# Mutating an antibody Fv against a ribonuclease P protein

The target was the ribonuclease P protein component from Microthrixaceae.

Target sequence: MPSSQGSRPPVGLTWRLTGRQAFHSLRRAGRKGHSGPVTVISAPSSAARPRVAFALSRKVGTAVTRNLIRRRLRALMSEAEQQGRLPINDYLIVGAPAITTLSYPQLRDHLSAAVRSANRPRSGVAR

Starting Fv, numbered sequentially along each chain: VH: QVQLKESGPGLVAPSQSLSITCTVSGFSLTSYGVHWVRQPPGKGLEWLGVIYKSGYTYYNSALMSRLSINRDNSKSQVFLKLNSLQTDDTAIYYCARDYFNRFVGFDYWGQGTLVTVSA VL: DIQMTQSPASLSASVGETVTITCRASENIYDYLAWYQHKQGKSPQLLVYNADDLAEGVPSRFSGSGSGTQFSLKINSLQPEDFGSYYCQHVNQKSSTFGGGTKLEIK

Co-folded model of the target and the binder:
């Protein structure tokens, strides 16, 4: 029998955001946050958990380097989710080439700042 | 126009269950989460729990064994149930809207409904 | 669970004075902190989010500050409508904690 309260998310795993249309919608409707070489684009989602996609061009480095950076970013996003510090949105994480020069703690700090900035509401806009 | 309104029983006996309904308008429960907060007389605000647009729920750990939150999206209603009532569950109960999952807080609140737990 | 320690519990002040209310978190909460005003007989109203951003319509005499574990709400040049209770709130996806509140009374 299905639960009357709905399902609870699995611990420790961030869902993958896939699909060209989802990527374009995120870029079009998303809000951006920047910190150092890290850019985060965040948009509302109907999903039960945060979904994450990565944009690391070949200017960032070799495929091996890009996979390492992607793995570190995914781990940091999963950590934030487990701690309850990650709003349930769709995220696109964009890395500039300088991202390869960051230590793991530096990457954590920049990613965290970019996420907070991307989720910060705009204010003071006249209509 | 965004509005939330709580409807509860007023007076309930100890050991019974409390049921409160939050009726919302001006937004869809599939787009926003709804939180529950209570304030006992002479005391501060206490967060009880949330149901997000996905249907996922989280509860105040001190109350989670007695507390459930459910909803009916088609009726724009969120339901709070608190079992095994004691007199210290007497409080004004509020529902409030999550500000778009951005960790801002609660931008719209209901007017609150007083629930008194007394023999 | 994160504990929020708010002080003072009560405060008396005159119209025109400046007051400061503080809130301490038991661990680093970055800037995920909100402030609310709650007048008797009314619903709570959001004043500040992200520790230092004013909600729309909130007078500029209110200001929030802080990050990490230490936060403050400052009210310059108190007006009669500012008397009431104030609460800080830690905002998190899985839970939320309010401070114990500060009752601001007219002297």
């Amino acid at each position: 029998m299905p639960s009357s309260q709905g399902s609870r998310p699995p611990v420790g795993l961030t869902w993958r955001l896939t699909g060209r249309q989802a990527f374009h919608s995120l870029r079009r409707a998303g809000r951006k946050g920047h910190s150092g070489p890290v850019t985060v684009i965040s948009a509302p989602s109907s999903a039960a958990r945060p979904r994450v996609a990565f944009a690391l061009s070949r200017k960032v480095g070799t495929a091996v380097t890009r996979n390492l950076i992607r793995r570190r970013l995914r781990a940091l996003m999963s950590e934030a989710e487990q701690q309850g510090r990650l709003p349930i949105n769709d995220y696109l994480i964009v890395g500039a080439p300088a991202i390869t020069t960051l230590s793991y703690p530096q990457l954590r700090d920049h990613l965290s700042a970019a996420v907070r900035s991307a989720n910060r509401p705009r204010s003071g806009v006249a209509r | 126009q965004v509005q939330l309104k709580e409807s509860g029983p007023g007076l309930v006996a100890p050991s019974q269950s409390l049921s409160i309904t939050c009726t919302v308008s001006g937004f869809s429960l599939t787009s926003y989460g709804v939180h529950w907060v209570r304030q006992p007389p002479g005391k501060g605000l206490e967060w009880l729990g949330v149901i997000y647009k996905s249907g996922y729920t989280y509860y105040n750990s001190a109350l989670m064994s007695r507390l459930s939150i459910n909803r009916d999206n088609s009726k724009s209603q969120v339901f709070l149930k608190l079992n095994s009532l004691q007199t210290d569950d007497t409080a004004i109960y509020y529902c409030a809207r999550d500000y778009f999952n951005r960790f801002v807080g609660f931008d719209y609140w209901g007017q609150g409904t007083l629930v008194t737990v007394s023999a | 669970d994160i504990q929020m320690t708010q002080s003072p519990a009560s405060l008396s002040a005159s119209v025109g004075e400046t007051v400061t209310i503080t809130c301490r978190a038991s661990e680093n909460i970055y800037d995920y902190l909100a402030w609310y005003q709650h007048k008797q007989g009314k619903s709570p109203q959001l004043l500040v989010y992200n520790a230092d951003d004013l909600a729309e319509g909130v007078p500029s005499r209110f200001s929030g500050s802080g990050s990490g574990t230490q936060f403050s709400l400052k009210i310059n040049s108190l007006q009669p409508e500012d008397f009431g209770s104030y609460y800080c709130q830690h905002v998190n996806q899985k839970s939320s904690t309010f401070g114990g509140g500060t009752k601001l009374e007219i002297k």

All structures and binding effects here are computational predictions, not laboratory measurements.

## Round 1: heavy-chain N101F

N101, in CDR-H3, hydrogen-bonded to the backbone of target I88. With N101F in place, the binder was predicted to fall far short of the running best, then the starting design. Phenylalanine lay against target R31 and P44, and light-chain E56 reached target G124. These contacts apparently could not make up for losing a small polar side chain able to bond to backbone.

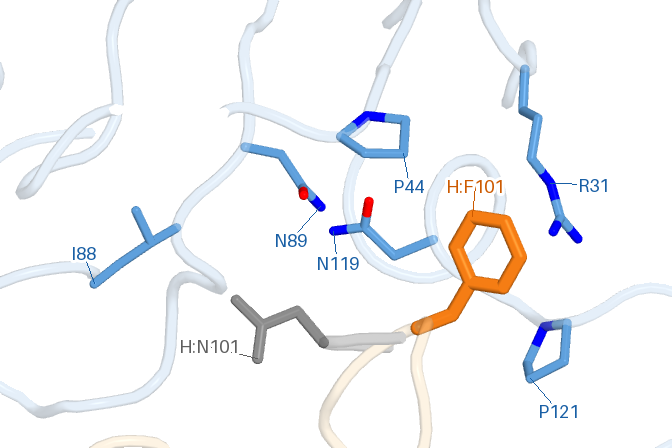
Heavy-chain N101F near target R31, P44 and I88, with the old side chain gray, the new one orange and target residues blue. Here and below, any dashes link polar atoms that lie close in one sampled model; the description keeps to bonds found in a majority of the models.

## Round 2: heavy-chain S54A + G55K

In CDR-H2, S54 rested against target A48, while G55 grazed target Q5. With S54A + G55K, predicted affinity fell sharply. The variant could not be placed reliably on the target. Replacing glycine may have strained the loop, although neither mutation was tested alone.

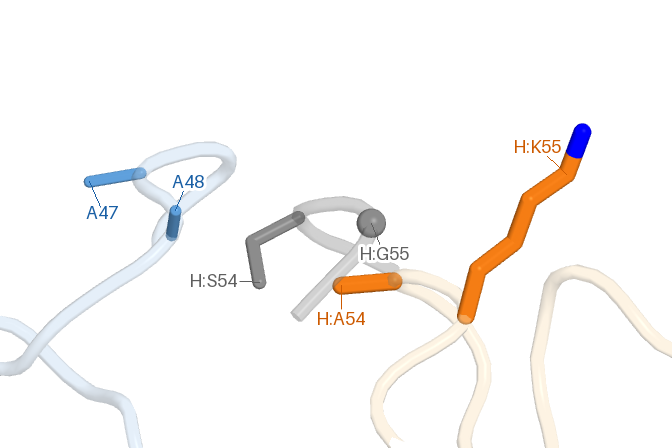
Heavy-chain S54A + G55K with target A47 and A48.

## Round 3: heavy-chain R102G + F103L

In CDR-H3, R102 hydrogen-bonded to the backbone of target N119 and sat near the like-charged target R31. F103 covered target R85, L86 and P87. With R102G + F103L installed, the binder was predicted to be far inferior. No dependable binding geometry emerged. Removing one side chain and shrinking its neighbour probably left the loop looser and less well fitted.

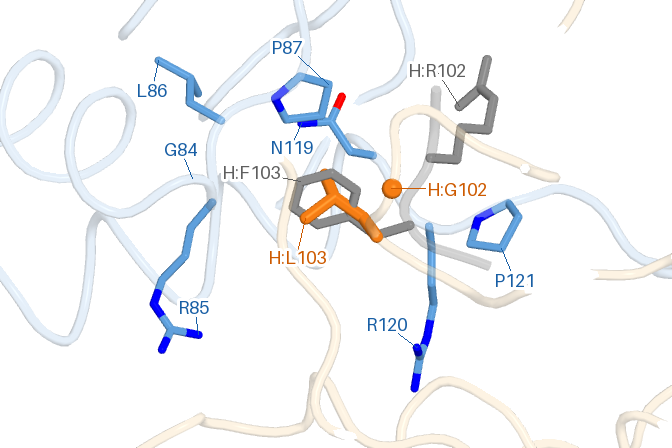
Heavy-chain R102G + F103L with target R85, L86, P87 and N119.

## Round 4: heavy-chain Y58F + light-chain Q93E

Heavy-chain Y58, in CDR-H2, only brushed target P9. Light-chain Q93, in CDR-L3, lay against target G84 and I88, bonding backbone to backbone with G84 and also to the backbone of I88. According to the structural model, Y58F + Q93E greatly decreased binding. The pose was uncertain. Glutamate may have been costly to bury against this uncharged patch, but the lost tyrosine hydroxyl could also have mattered.

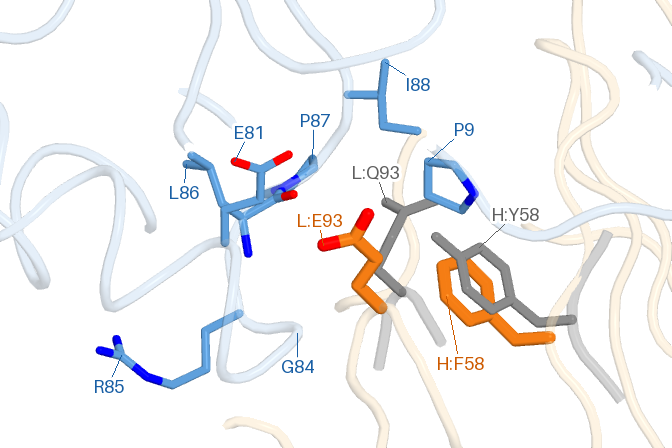
Heavy-chain Y58F + light-chain Q93E with target P9, G84 and I88.

## Round 5: heavy-chain N101G + light-chain Y32I

Heavy-chain N101 bonded to the target's I88 backbone, and light-chain Y32, in CDR-L1, lay against target R85 and R116. For N101G + Y32I, predicted binding was much lower. The model gave no trustworthy complex. The pair removed both a polar side chain and an aromatic face of the kind that suits arginine, and either loss could have been responsible.

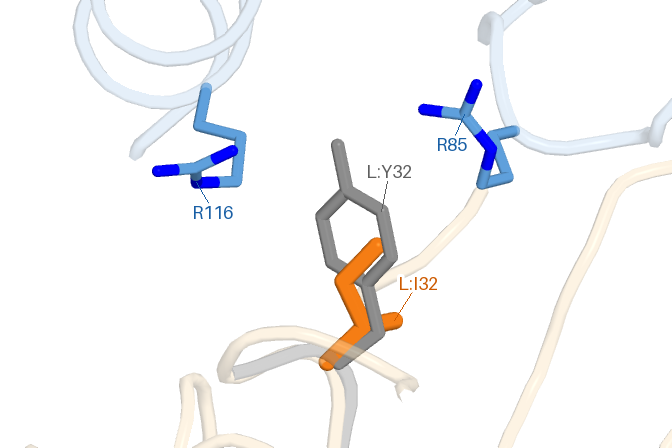
Light-chain Y32I with target R85 and R116, the variant laid onto the earlier design's pose.

## Round 6: heavy-chain G55Y + Y56L

Beside the lightly engaged G55, Y56 spread across target S7, R8, P9 and A48. The G55Y + Y56L variant's computed binding fell far below that of the running best. Its position on the target was unresolved. As in round 2, CDR-H2 may have needed glycine's flexibility, though leucine also offered less surface than tyrosine.

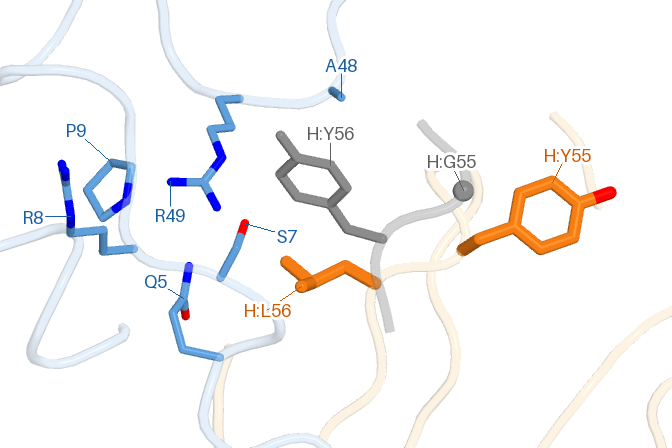
Heavy-chain G55Y + Y56L with target Q5, S7, R8, P9 and A48.

## Round 7: heavy-chain Y99E

Y99, in CDR-H3, rested on target P121. With Y99E in place, the binder was predicted to roughly match the running best, which was retained. Glutamate made no lasting target contact. Heavy-chain R102 lost its bond to target N119, while light-chain K94 gained contact with target Q82. The tyrosine therefore seemed dispensable in this design.

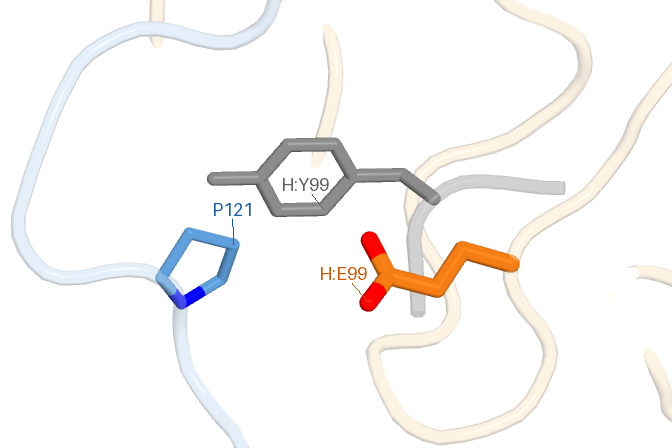
Heavy-chain Y99E with target P121.

## Round 8: heavy-chain R102K + light-chain N92K

Heavy-chain R102 bonded to the target's N119 backbone. Light-chain N92, in CDR-L3, nestled against target G84 and hydrogen-bonded to the backbone of target Q83 and G84. When the binder carried R102K + N92K, its expected affinity dropped steeply. No reliable pose was found. Lysine may have been unable to reproduce either residue's hydrogen bonds, and the pair added positive charge facing an arginine-rich target.

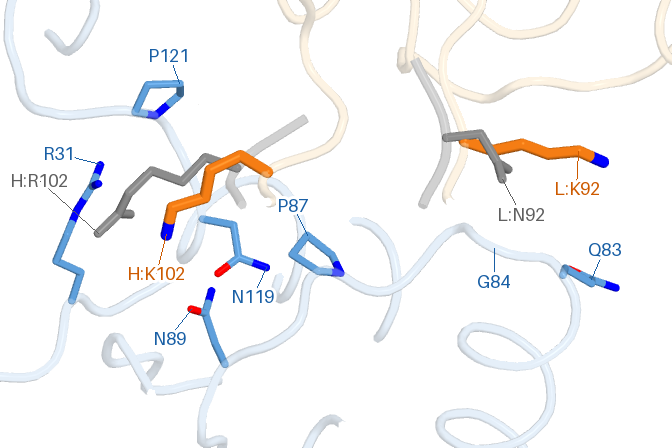
Heavy-chain R102K + light-chain N92K with target R31, Q83, G84 and N119.

## Round 9: heavy-chain N101V

This mutation replaced the asparagine bonded to the target's I88 backbone with a similarly sized nonpolar residue. With N101V installed, the binder was predicted to be inferior. Valine only skimmed target P87, N89 and N119. Heavy-chain R102 lost its N119 bond, and light-chain K94 gained contact with target Q82. Together with round 1, this suggested that polarity mattered here, while excess bulk added to the cost.

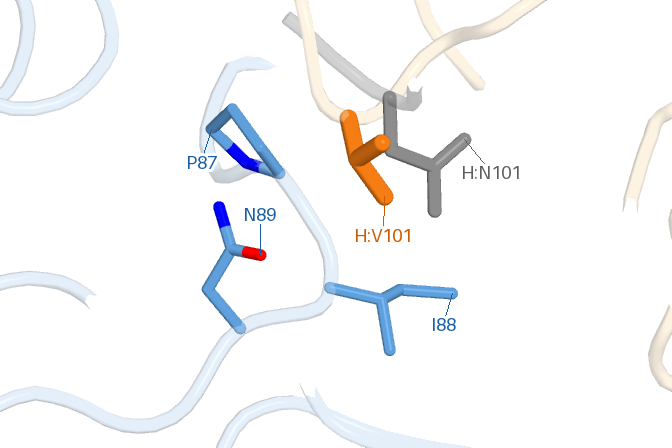
Heavy-chain N101V with target P87, I88 and N89.

## Round 10: heavy-chain N101M + light-chain Y30E

Heavy-chain N101 supplied the bond to target I88, while light-chain Y30, in CDR-L1, leaned on target R85 and R116. According to the structural model, N101M + Y30E weakened binding severely. The complex could not be modelled with confidence. Glutamate might have complemented the arginines, but any benefit was apparently outweighed by losing the ring, the asparagine or both.

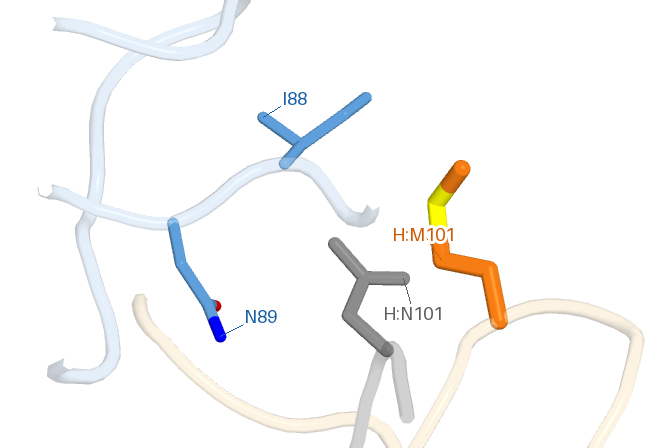
Heavy-chain N101M with target I88 and N89.

## Round 11: light-chain K94N

K94, in CDR-L3, touched target G84 and hydrogen-bonded to the backbone of target Q82. For K94N, computed binding was far lower. The variant had no well-defined pose. Asparagine was plausibly too short to reach the Q82 backbone at the end of its helix.

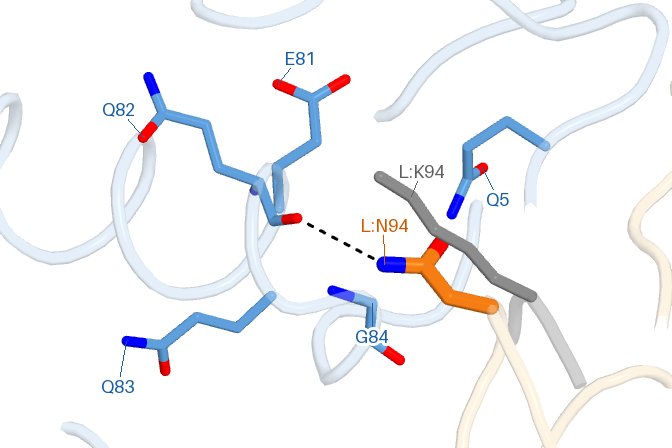
Light-chain K94N with target Q82, Q83 and G84.

## Round 12: heavy-chain Y59S + light-chain Q93L

Heavy-chain Y59, in CDR-H2, had no persistent target contact. Light-chain Q93 touched and hydrogen-bonded to target G84 and I88. The Y59S + Q93L variant's predicted binding surpassed the running best, and both mutations were carried forward.

S59 also stayed clear of the target, although nearby heavy-chain T57 gained a bond to the backbone of target G6. L93 gave up the I88 contacts but kept the packing and backbone bond with G84, neither of which needs a polar side chain. Leucine may have been easier to bury there, but the gain could not be assigned to either mutation alone.

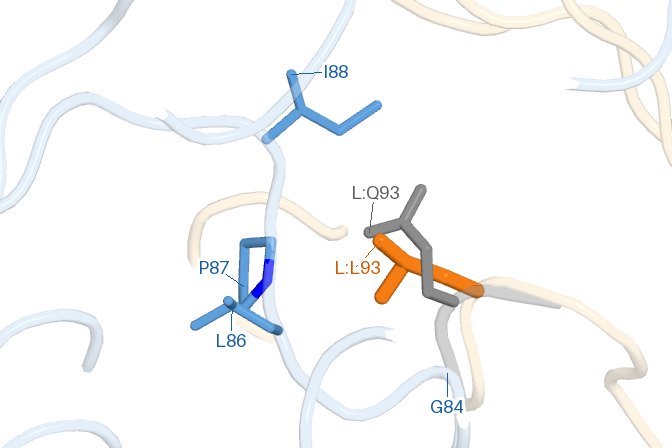
Light-chain Q93L with target G84, L86, P87 and I88.

## Round 13: heavy-chain R102F

In the new running best, R102 lay against target P121, still near target R31. With R102F in place, the binder was predicted to underperform the running best. F102 settled on target R85, L86 and P87, the patch used by heavy-chain F103, which gained contact with target N119. The second ring may have disturbed the loop's fit, outweighing any relief of charge repulsion.

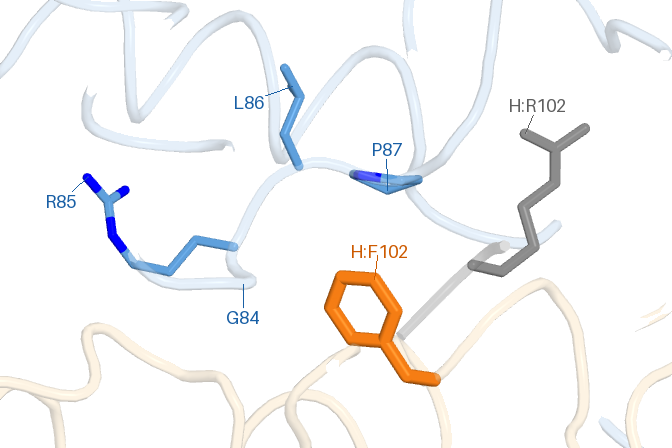
Heavy-chain R102F with target G84, R85, L86 and P87, the old binder laid onto the new pose.

## Round 14: heavy-chain F103I + light-chain L93K

Heavy-chain F103 covered target R85 and P87, while light-chain L93 lay against target G84, bonded backbone to backbone. With F103I + L93K, expected affinity fell heavily. No convincing pose remained. Light-chain position 93 may tolerate charge poorly, consistent with round 4, although each charged residue arrived with another mutation.

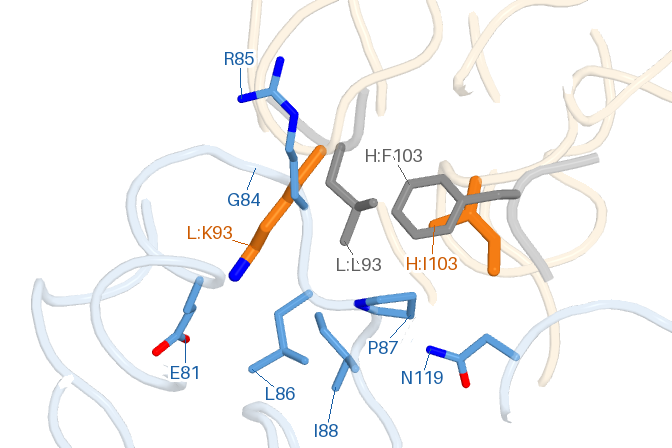
Heavy-chain F103I + light-chain L93K with target G84, R85, P87 and I88, the variant laid onto the earlier design's pose.

## Round 15: heavy-chain F103I + light-chain K94Q

Heavy-chain F103 rested on target R85 and P87. Light-chain K94 touched target Q82 and G84 and bonded to the Q82 backbone. With F103I + K94Q installed, the binder was predicted to be weaker.

I103 contacted target R85, L86 and P87, and Q94 kept the Q82 bond, consistent with a need for reach there. Heavy-chain Y108 gained target R127, but heavy-chain Y56 lost target S7, light-chain Y30 lost target R116, and light-chain D52 lost its salt bridge to target R120. These distant losses suggested that the whole Fv sat less well.

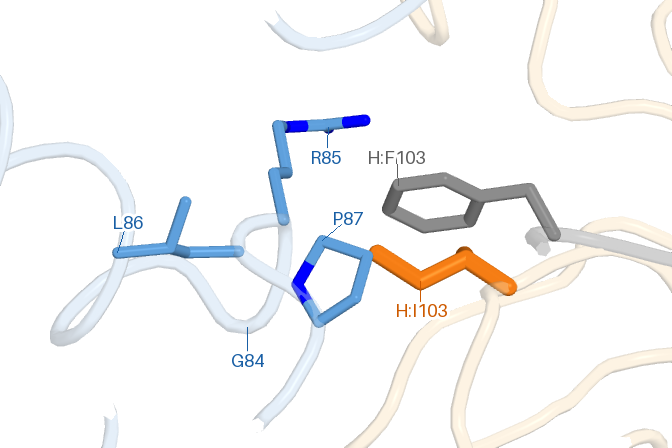
Heavy-chain F103I with target G84, R85, L86 and P87.

## Round 16: heavy-chain F103W + light-chain Y32D

Both original rings touched target R85, with heavy-chain F103 also on target P87 and light-chain Y32 on target R116. According to the structural model, F103W + Y32D decreased binding. W103 retained only P87, and D32 scarcely reached R85. Light-chain D31 gained packing against R116, but light-chain Y30 lost it, and the salt bridge from light-chain D52 to target R120 disappeared. The original rings seemed to fit R85 better than a larger ring and a short acid did.

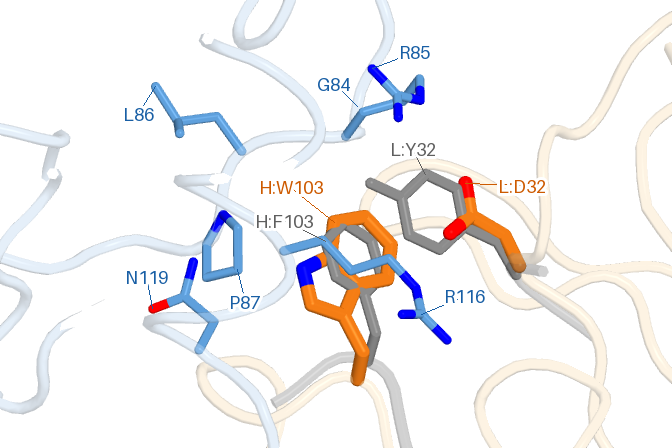
Heavy-chain F103W + light-chain Y32D with target R85, P87 and R116.

## Round 17: light-chain I29T

I29, in CDR-L1, made only glancing contact with target R85. For I29T, predicted binding was much higher, and the mutation was kept.

T29 itself made no sustained target contact. Heavy-chain F103 gained target G84, heavy-chain V104 gained target V125, and light-chain Y30 exchanged target R116 for S112. Heavy-chain Y56 lost target A48, and heavy-chain T57 lost its bond to target G6. The smaller residue may have let CDR-L1 settle differently, but the contacts did not explain so large a gain.

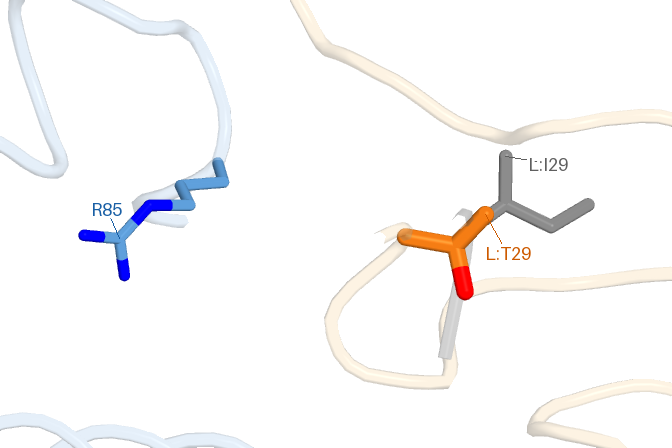
Light-chain I29T with target R85.

## The final design

The best design combined heavy-chain Y59S with light-chain I29T + Q93L. It had a confidently modelled interface and far stronger predicted binding than the start.

Final sequence: VH: QVQLKESGPGLVAPSQSLSITCTVSGFSLTSYGVHWVRQPPGKGLEWLGVIYKSGYTYSNSALMSRLSINRDNSKSQVFLKLNSLQTDDTAIYYCARDYFNRFVGFDYWGQGTLVTVSA VL: DIQMTQSPASLSASVGETVTITCRASENTYDYLAWYQHKQGKSPQLLVYNADDLAEGVPSRFSGSGSGTQFSLKINSLQPEDFGSYYCQHVNLKSSTFGGGTKLEIK

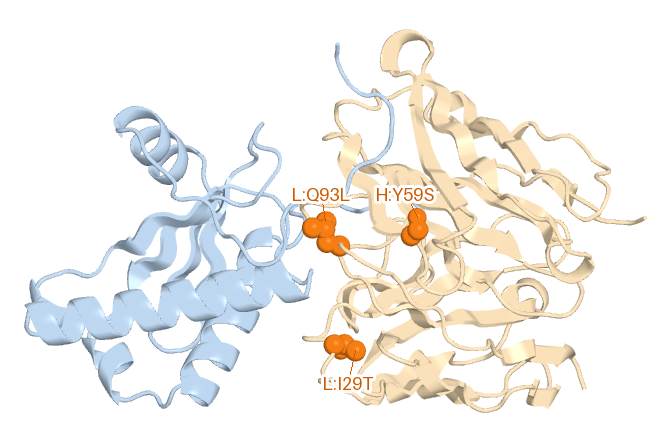
The final complex, with the target pale blue, the binder pale orange and side chains that differ from the start as orange spheres.

## What this target wants from a binder

The predictions favored close recognition of the target's Q82–N89 stretch, largely through its backbone. Light-chain N92 and the long, polar K94 supplied hydrogen bonds, uncharged L93 lay against G84 and I88, and heavy-chain F103 covered G84 through P87. Asparagine fared best at heavy-chain position 101, although in the final model it bonded to target N89 through its own backbone.

The target's arginines were met by rings and acids together. Light-chain Y30 lay against R85 and R108, Y32 against R116, and D31 and D53 formed salt bridges with R116 and R120, respectively. Heavy-chain R102 and V104 and light-chain Y49 covered target P121, while CDR-H2 touched target S7, S45 and A48. The predictions also favored threonine over isoleucine at light-chain position 29, just outside the interface.

They disfavored nonpolar residues at heavy-chain 101, phenylalanine at heavy-chain 102 and a short asparagine at light-chain 94. On the weaker evidence of paired mutations, they also argued against replacing heavy-chain G55 or F103, removing the CDR-L1 tyrosines, or placing charge at light-chain 92 or 93.